Substitutions in a minibinder against dihydrofolate reductase

The modelled binder covered a cleft in dihydrofolate reductase, lined with hydrophobic and acidic side chains and bordered by proline-containing loops and basic residues. The 66-residue minibinder met this surface mainly through the first of its three helices. All statements about binding were inferred from computed structures, and neither structures nor outcomes were measured.

Target sequence: VRSLNSIVAVCQNMGIGKDGNLPWPPLRNEYKYFQRMTSTSHVEGKQNAVIMGKKTWFSIPEKNRPLKDRINIVLSRELKEAPKGAHYLSKSLDDALALLDSPELKSKVDMVWIVGGTAVYKAAMEKPINHRLFVTRILHEFESDTFFPEIDYKDFKLLTEYPGVPADIQEEDGIQYKFEVYQKSVLAQ

Starting binder sequence: NAAYMKNMFKLVLVEELRELMREVRRTGSPEARRELRELIRQARAYFSDPRGKRALQEVLDEYRRQ

Predicted structure:
């Protein structure tokens, strides 16, 4: 696997959750951005893959599993087999990455997306692999009990622009947010 | 993450409810009515916060008035 992509929405205090829900109200256009970015392959005949922890998988309603148009890989040390509707189970991020390099998947997968939770984001950011962080910044503080891991800004550089990512401040239902993309480059060219 | 997926699918469930409610009105289909009852049950389980519960109730009340 040559590169990873992570996608997350955080409020100003780096919060990503409160009592199992988002700290902020649902944002329809931010959800559409998530779907578009994770679903859009740039290579004809390929799909993107999404990697998620067990908690994140089971937070999706059963009828909406798997996430449509994406290869869904669930991480769990506890499960013995892929849960109903999931395409693959891996015991770790490393096992999922090895699976993605296998003869079965290497020719079928374009982008690899990390969609949470906290432990999976942290493990991915620590890998010596090229990595883009797609961060939606909710420009308000909200009470939170779950937080996105610290970003090492020595490694992750904010990009001034990225194709398909709006540059202007967004607003929905009185809530302002903006999209950011950070890039970690590990292999010099 | 789990919280994000939960919020995202609250929006999806509301949209699906409205679509199925329109289908039930157009067709009267017993299958569509059964699907609607199940979708309402699933949606009620998902909306654990007060704002979400009010939004769901507004959709349900809108349907009942017709």
């Amino acid at each position: 696997v040559r590169s990873l992509n992570s996608i997350v929405a955080v409020c100003q205090n780096m919060g990503i959750g409160k009592d199992g829900n988002l700290p902020w109200p649902p944002l329809r256009n931010e959800y559409k951005y998530f779907q578009r970015m994770t679903s859009t392959s740039h290579v004809e005949g390929k799909q993107n893959a999404v990697i998620m922890g067990k908690k994140t998988w089971f937070s999706i309603p059963e009828k909406n599993r798997p996430l449509k148009d994406r290869i869904n890989i669930v991480l769990s040390r506890e499960l013995k087999e892929a849960p109903k509707g999931a395409h693959y189970l891996s015991k770790s991020l490393d096992d999922a990455l090895a699976l993605l390099d296998s003869p079965e998947l290497k020719s079928k997968v374009d982008m690899v997306w990390i969609v949470g939770g906290t432990a999976v984001y942290k493990a991915a950011m620590e890998k010596p692999i090229n990595h883009r962080l797609f961060v939606t910044r909710i420009l308000h503080e909200f009470e939170s009990d779950t937080f996105f891991p610290e970003i090492d800004y020595k490694d992750f550089k904010l990009l001034t622009e990225y194709p398909g990512v709006p540059a202007d401040i967004q607003e929905e239902d009185g809530i302002q947010y903006k999209f950011e993309v950070y890039q970690k480059s590990v292999l010099a060219q | 993450n789990a919280a994000y997926m939960k919020n995202m699918f609250k929006l999806v469930l509301v949209e699906e409810l409205r679509e199925l409610m329109r289908e039930v009105r157009r067709t009267g289909s017993p299958e569509a009515r059964r699907e609607l009852r199940e979708l309402i049950r699933q949606a009620r389980a998902y909306f654990s916060d007060p704002r979400g519960k009010r939004a769901l109730q507004e959709v349900l009340d809108e349907y009942r008035r017709q």

Each design was made from, and compared with, the parent sequence, meaning the best design up to that point. All substitutions were in the binder.

Design 1. Methionine was put in place of Ala55, a third-helix residue with no consistent target contact. The predicted call was better binding, and the design became the parent sequence. Met55 rested against target Pro26, and binder Leu11 gained a contact with target Tyr31. The longer nonpolar side chain probably reached a proline ring that alanine was too short to cover.

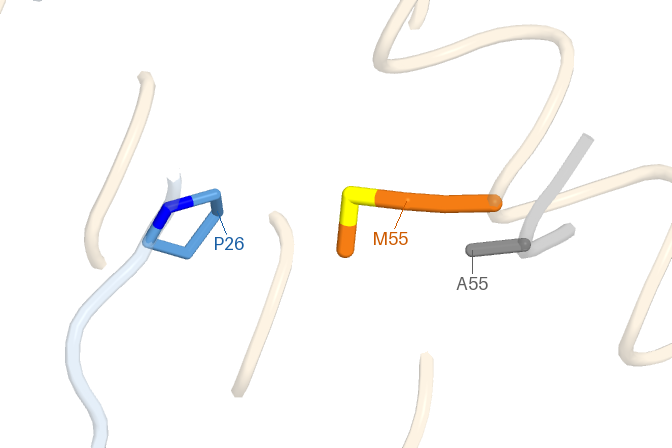
Methionine (orange) in place of Ala55 (gray), with target Pro26 (blue). The close-ups each come from a single predicted structure, whose polar contacts are dashed; the description keeps to bonds found in a majority of the models.

Design 2. Serine was put in place of Asn1, whose backbone formed a hydrogen bond with that of target Val115. Computed binding was essentially unaltered, and the parent sequence was kept. Ser1 made the same bond, which involved only main-chain atoms and apparently suited either small polar residue.

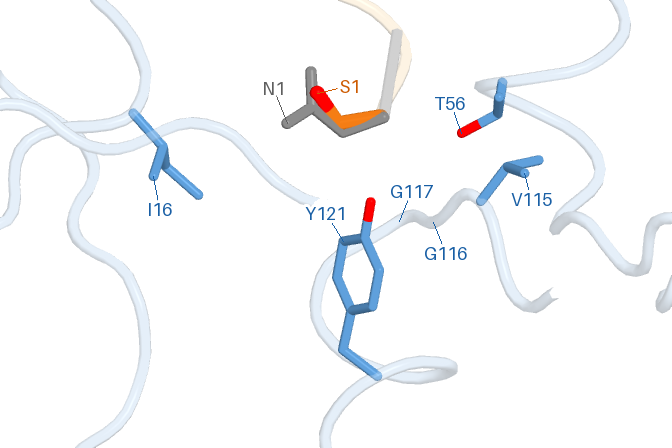
Serine in place of Asn1, with target Ile16, Val115 and Tyr121.

Design 3. Threonine was put in place of Ala2, which began the first helix, lay against target Lys55 and hydrogen-bonded through its backbone to target Thr56 and Ser59. With this substitution, predicted binding suffered. Thr2 touched Ser59 and kept that bond but lost the Lys55 and Thr56 interactions. Branching close to the backbone may have kept the helix end from seating closely.

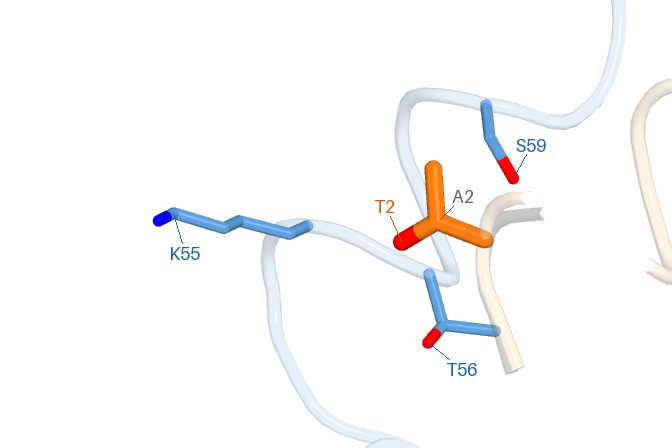
Threonine in place of Ala2, with target Lys55, Thr56 and Ser59.

Design 4. Isoleucine was put in place of Tyr4, a first-helix residue that sat among target Ala9, Leu22, Glu30 and Phe34 and hydrogen-bonded to the side chain and backbone of Glu30. The design ended up binding far worse in the prediction. Ile4 contacted only target Val8 and Leu22. Lacking a ring to meet Phe34 and a hydroxyl to pair with Glu30, it probably left the pocket underfilled and the carboxylate without a binder partner.

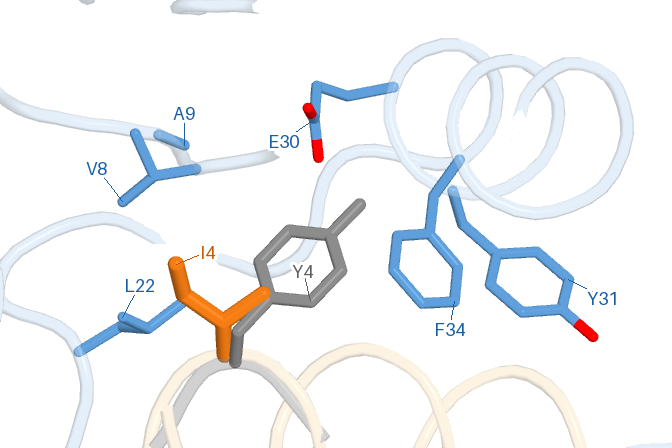
Isoleucine in place of Tyr4, with target Val8, Ala9, Leu22, Glu30 and Phe34.

Design 5. Leucine was put in place of Ala2, the neighbour of target Lys55, Thr56 and Ser59. The exchange gave a weaker predicted binder. Leu2 touched target Gly20, Lys55 and Ser59, but both backbone hydrogen bonds disappeared. As with threonine, added bulk seemed to hold the main chain away from its partners.

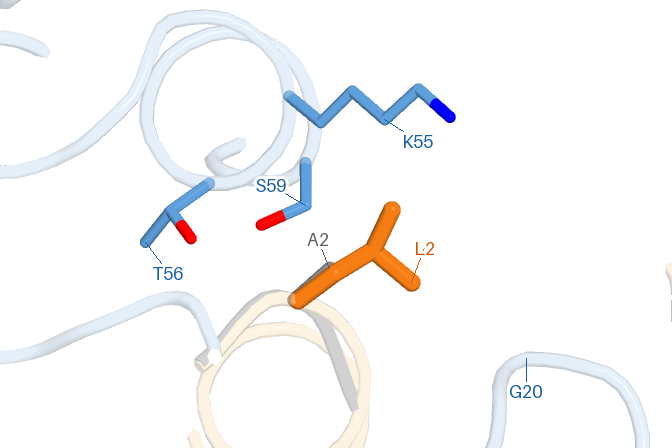
Leucine in place of Ala2, with target Gly20, Lys55, Thr56 and Ser59.

Design 6. Tryptophan was put in place of Asn1, the backbone partner of target Val115. If this substitution were made, the prediction indicated, binding would probably be severely compromised. The binder could not be placed reliably, so no new contacts could be assigned. The indole may have been too large for the space around the amino terminus.

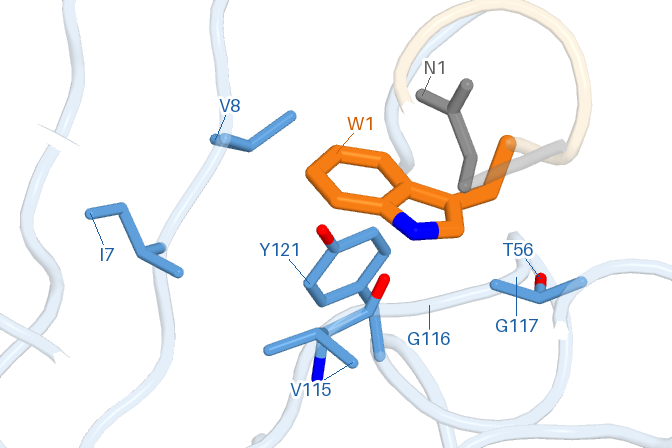
Tryptophan in place of Asn1, with target Ile7, Val8, Val115 and Tyr121.

Design 7. Isoleucine was put in place of Val12, which leaned on target Tyr31 from the first helix. The computed call was no appreciable difference, and the parent sequence stood. Ile12 kept that contact, and binder Lys6 gained one with target Ser59. Either branched hydrophobic residue appeared adequate against the ring.

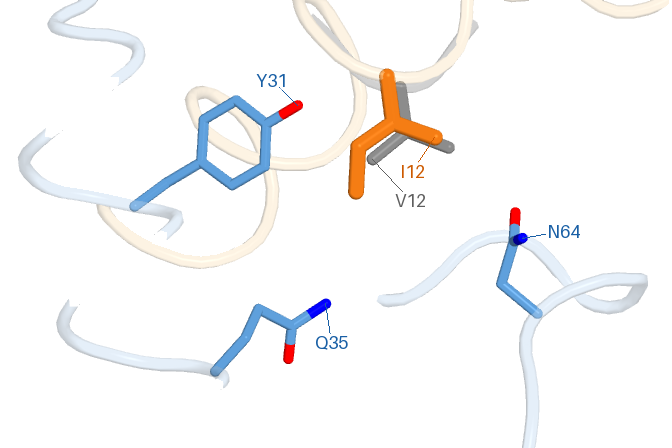
Isoleucine in place of Val12, with target Tyr31, Gln35 and Asn64.

Design 8. Valine was put in place of Ala3, a first-helix residue touching the target loop at Asn21 and Leu22. Weaker binding was computed for this design. Val3 kept both contacts and added target Gly20, while binder Arg51 gained a bond to the Leu22 backbone. However, binder Asn7 lost its interactions with target Trp24 and Pro26, suggesting that the extra bulk shifted the helix against the loop.

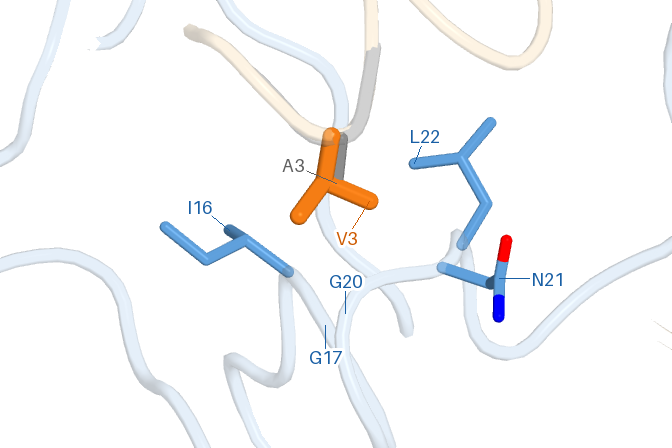
Valine in place of Ala3, with target Gly20, Asn21 and Leu22.

Design 9. This design had glutamine in place of Ala2, phenylalanine in place of Met5 and threonine in place of Lys10. On the target, Ala2 had bonded to Thr56 and Ser59, Met5 had nestled among Phe34, Thr56, Ile60 and Val115, and Lys10 had bonded to Asn21. With this combination, modelled binding suffered. Phe5 kept the methionine's contacts and added target Leu67, but Gln2 lost both backbone bonds and Thr10 had no lasting contact. The loss at position 2 was a plausible cause, although the substitutions were not separated.

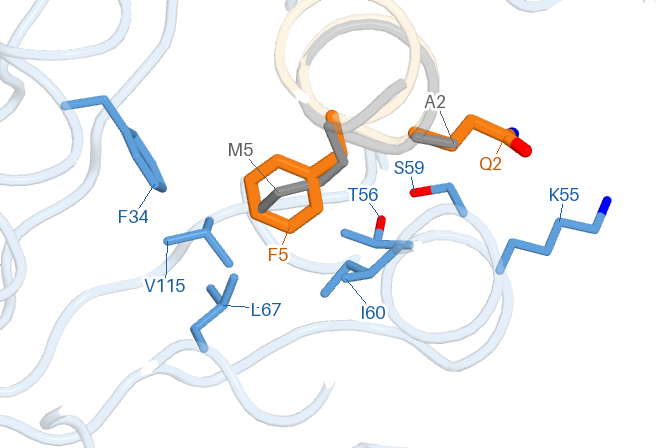
Phenylalanine in place of Met5 and glutamine in place of Ala2, with target Phe34, Lys55, Thr56, Ile60 and Leu67.

Design 10. This design had serine in place of Ala2, leucine in place of Ala3 and asparagine in place of Asp49. Ala2 had bonded to target Thr56 and Ser59, while Ala3 and the loop residue Asp49 had both touched target Asn21. Predicted binding ended up far worse. Ser2 retained only target Lys55, Leu3 met only target Gly20, and Asn49 bonded to Asn21. Binder Asn1 also lost its bond to target Val115, suggesting that the substitutions together unseated the amino terminus.

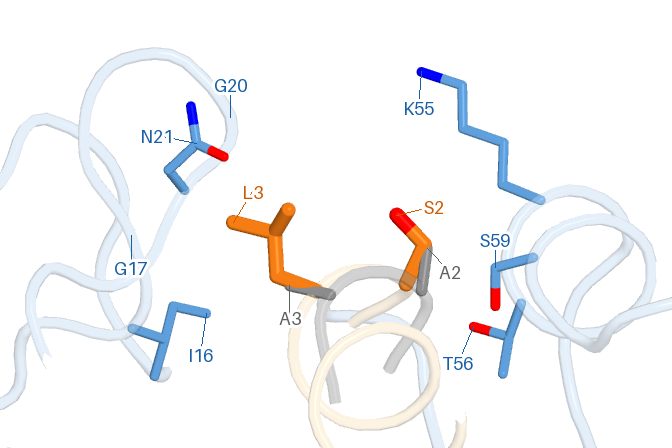
Leucine in place of Ala3 and serine in place of Ala2, with target Gly20, Asn21, Lys55, Thr56 and Ser59.

Design 11. Lysine was put in place of Ala3, which adjoined target Asn21 and Leu22. The exchange produced a binder expected to be weaker. Lys3 kept those contacts and extended to target Gly17 and Gly20, while binder Met8 lost touch with target Gln35. As with valine, the wider contact probably reflected crowding against the loop.

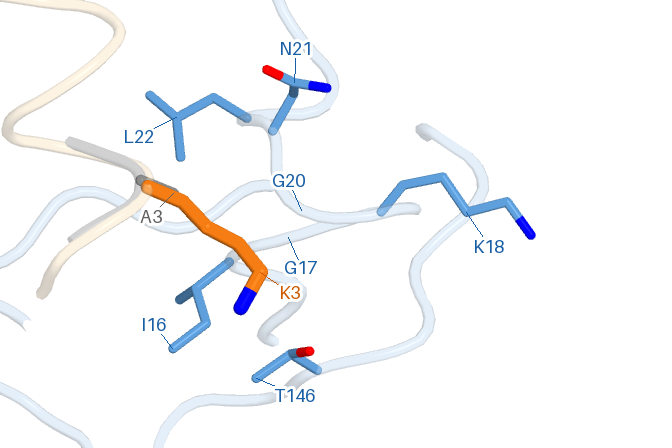
Lysine in place of Ala3, with target Gly17, Gly20, Asn21 and Leu22.

Design 12. This design had serine in place of Asn1, glutamine in place of Asn7 and glutamate in place of Gln57. Asn1 had bonded to target Val115, and Asn7 had touched target Leu22 and Pro26 and bonded to the backbone of target Trp24. Gln57, in the third helix, had no regular partner. Were these substitutions made, predicted binding would be largely untouched, and they were not carried forward. Ser1 and Gln7 reproduced the old interactions and Glu57 stayed unengaged, which probably explained the tolerance.

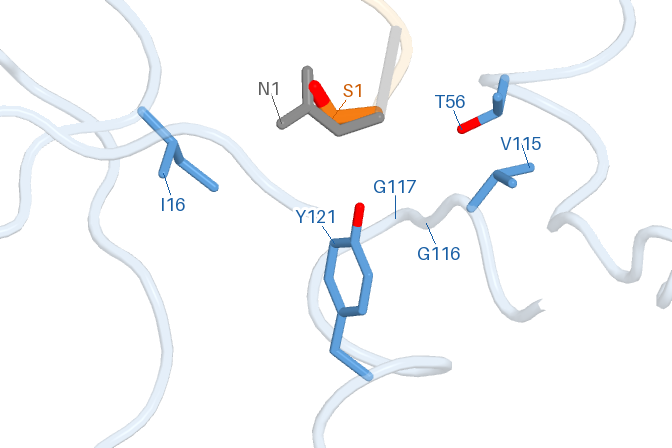
Serine in place of Asn1, with target Thr56, Val115, Gly116 and Gly117.

Design 13. This design had serine in place of Ala2, tyrosine in place of Ala3 and leucine in place of Lys10. Ala2 had bonded to target Thr56 and Ser59, and the other two had engaged the target loop at Asn21. The predicted call was much worse binding. Ser2 only grazed the target, Tyr3 lay on target Gly20 and Asn21, and Leu10 reached target Pro26. The backbone bond of binder Asn1 moved from target Val115 to Thr118, suggesting a displaced terminus, though no single substitution could be blamed.

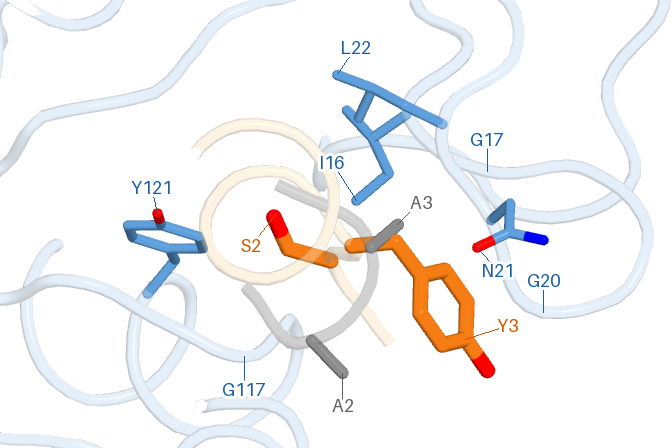
Tyrosine in place of Ala3 and serine in place of Ala2, with target Ile16, Gly20, Asn21 and Tyr121.

Design 14. This design had leucine in place of Asn1, methionine in place of Ala3 and tyrosine in place of Asp49. Asn1 had bonded to target Val115, and the other two had touched target Asn21. The design ended up with far poorer computed binding. Its position on the target was too uncertain for contacts to explain the result. Crowding at positions 1 and 3 would fit the earlier single substitutions.

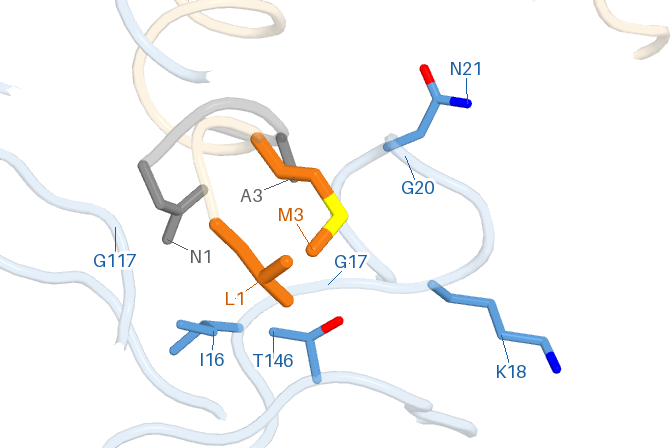
Leucine in place of Asn1 and methionine in place of Ala3, overlaid on the parent's pose, with target Ile16, Gly20, Asn21 and Gly117.

Design 15. Tyrosine was put in place of Asn1, which was paired with the backbone of target Val115. The exchange left a weaker binder in the prediction. Tyr1 kept that bond and touched target Ile16, but binder Tyr4 lost its bond to the backbone of target Glu30, and binder Met8 lost target Gln35. The ring apparently fitted more readily than tryptophan's, though still at some cost to the seating of the helix.

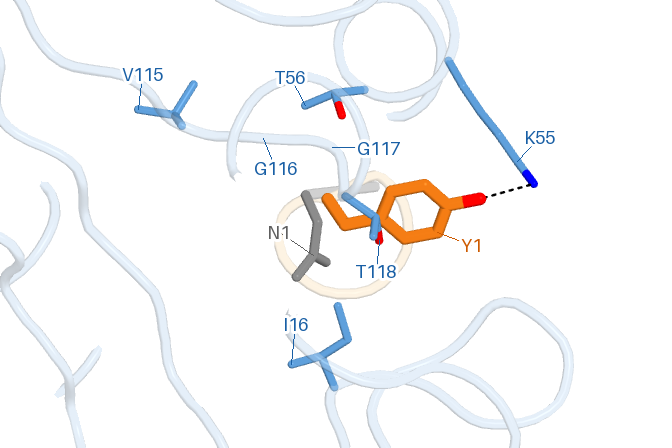
Tyrosine in place of Asn1, with target Ile16, Thr56 and Val115.

Design 16. Tyrosine was put in place of Leu13, a first-helix residue that only brushed target Pro61, Lys63 and Asn64. If this substitution were made, binding would be expected to improve, and the design became the parent sequence. Tyr13 settled against Pro61 and Lys63, while binder Leu39 lost its contact with that lysine. The broad ring probably covered the proline and the aliphatic part of the lysine more fully than leucine had.

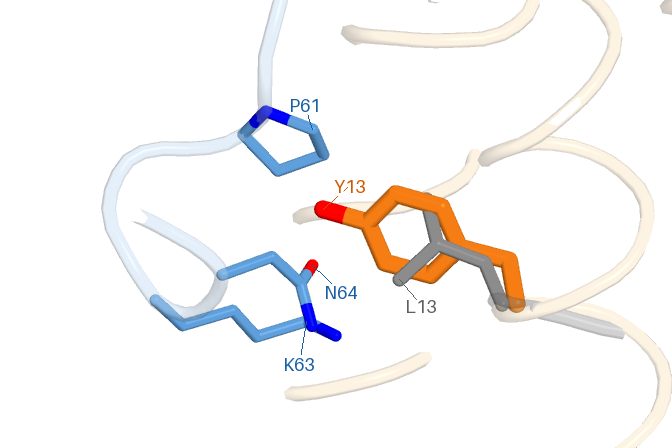
Tyrosine in place of Leu13, with target Pro61, Lys63 and Asn64.

Design 17. This design had serine in place of Asn1, tyrosine in place of Lys10 and methionine in place of Phe47. Asn1 had bonded to target Val115 and Lys10 to target Asn21, while the loop residue Phe47 had no persistent contact. The computed call was better binding, and all three were carried forward. Ser1 kept the backbone bond, Tyr10 skimmed Asn21, and Met47 remained unengaged. Binder Lys6 gained hydrogen bonds to target Gly20 and Asn21, and binder Asn7 also bonded to Asn21. These gains may have outweighed the contacts lost by binder Ala3 with target Leu22, and by binder Tyr4 with target Ala9 and the Glu30 backbone. Serine alone had been neutral, but no substitution could be credited individually.

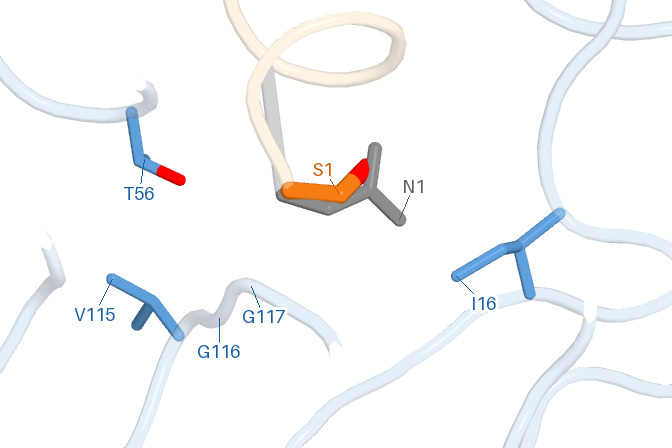
Serine in place of Asn1, with target Ile16, Thr56 and Val115.

Design 17 was the best overall, with a confidently modelled interface and far better predicted binding than the starting binder. It differed from the start by Ser1, Tyr10, Tyr13, Met47 and Met55.

Final binder sequence: SAAYMKNMFYLVYVEELRELMREVRRTGSPEARRELRELIRQARAYMSDPRGKRMLQEVLDEYRRQ

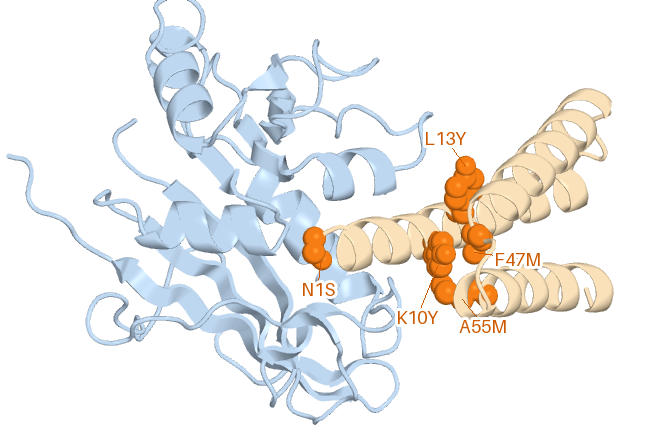
The whole final complex, with the target in pale blue, the binder in pale orange and the side chains that differ from the start as orange spheres.

Overall, the predictions favored a first helix that entered the cleft with a compact tip. This meant serine or asparagine at position 1, bonded through its backbone to target Val115, alanine at position 2 beside target Thr56 and Ser59, and alanine at position 3 against target Asn21. At position 4 they strongly favored tyrosine, which met both target Phe34 and Glu30, over isoleucine.

Further along, nonpolar side chains carried much of the modelled interface: binder Met5 and Phe9 around target Ile60, Met8 and either valine or isoleucine at position 12 on target Tyr31, and Leu11 on target Pro26. Binder Glu15 and Glu16 formed salt bridges with target Arg28 and Lys63, and binder Tyr46 and Arg51 added contacts from the other helices, although these four were never varied. At the edges, the predictions favored larger side chains that reached the target's prolines, namely tyrosine at position 13 and methionine at position 55. They disfavored added bulk at positions 1 to 3, even where it produced new contacts.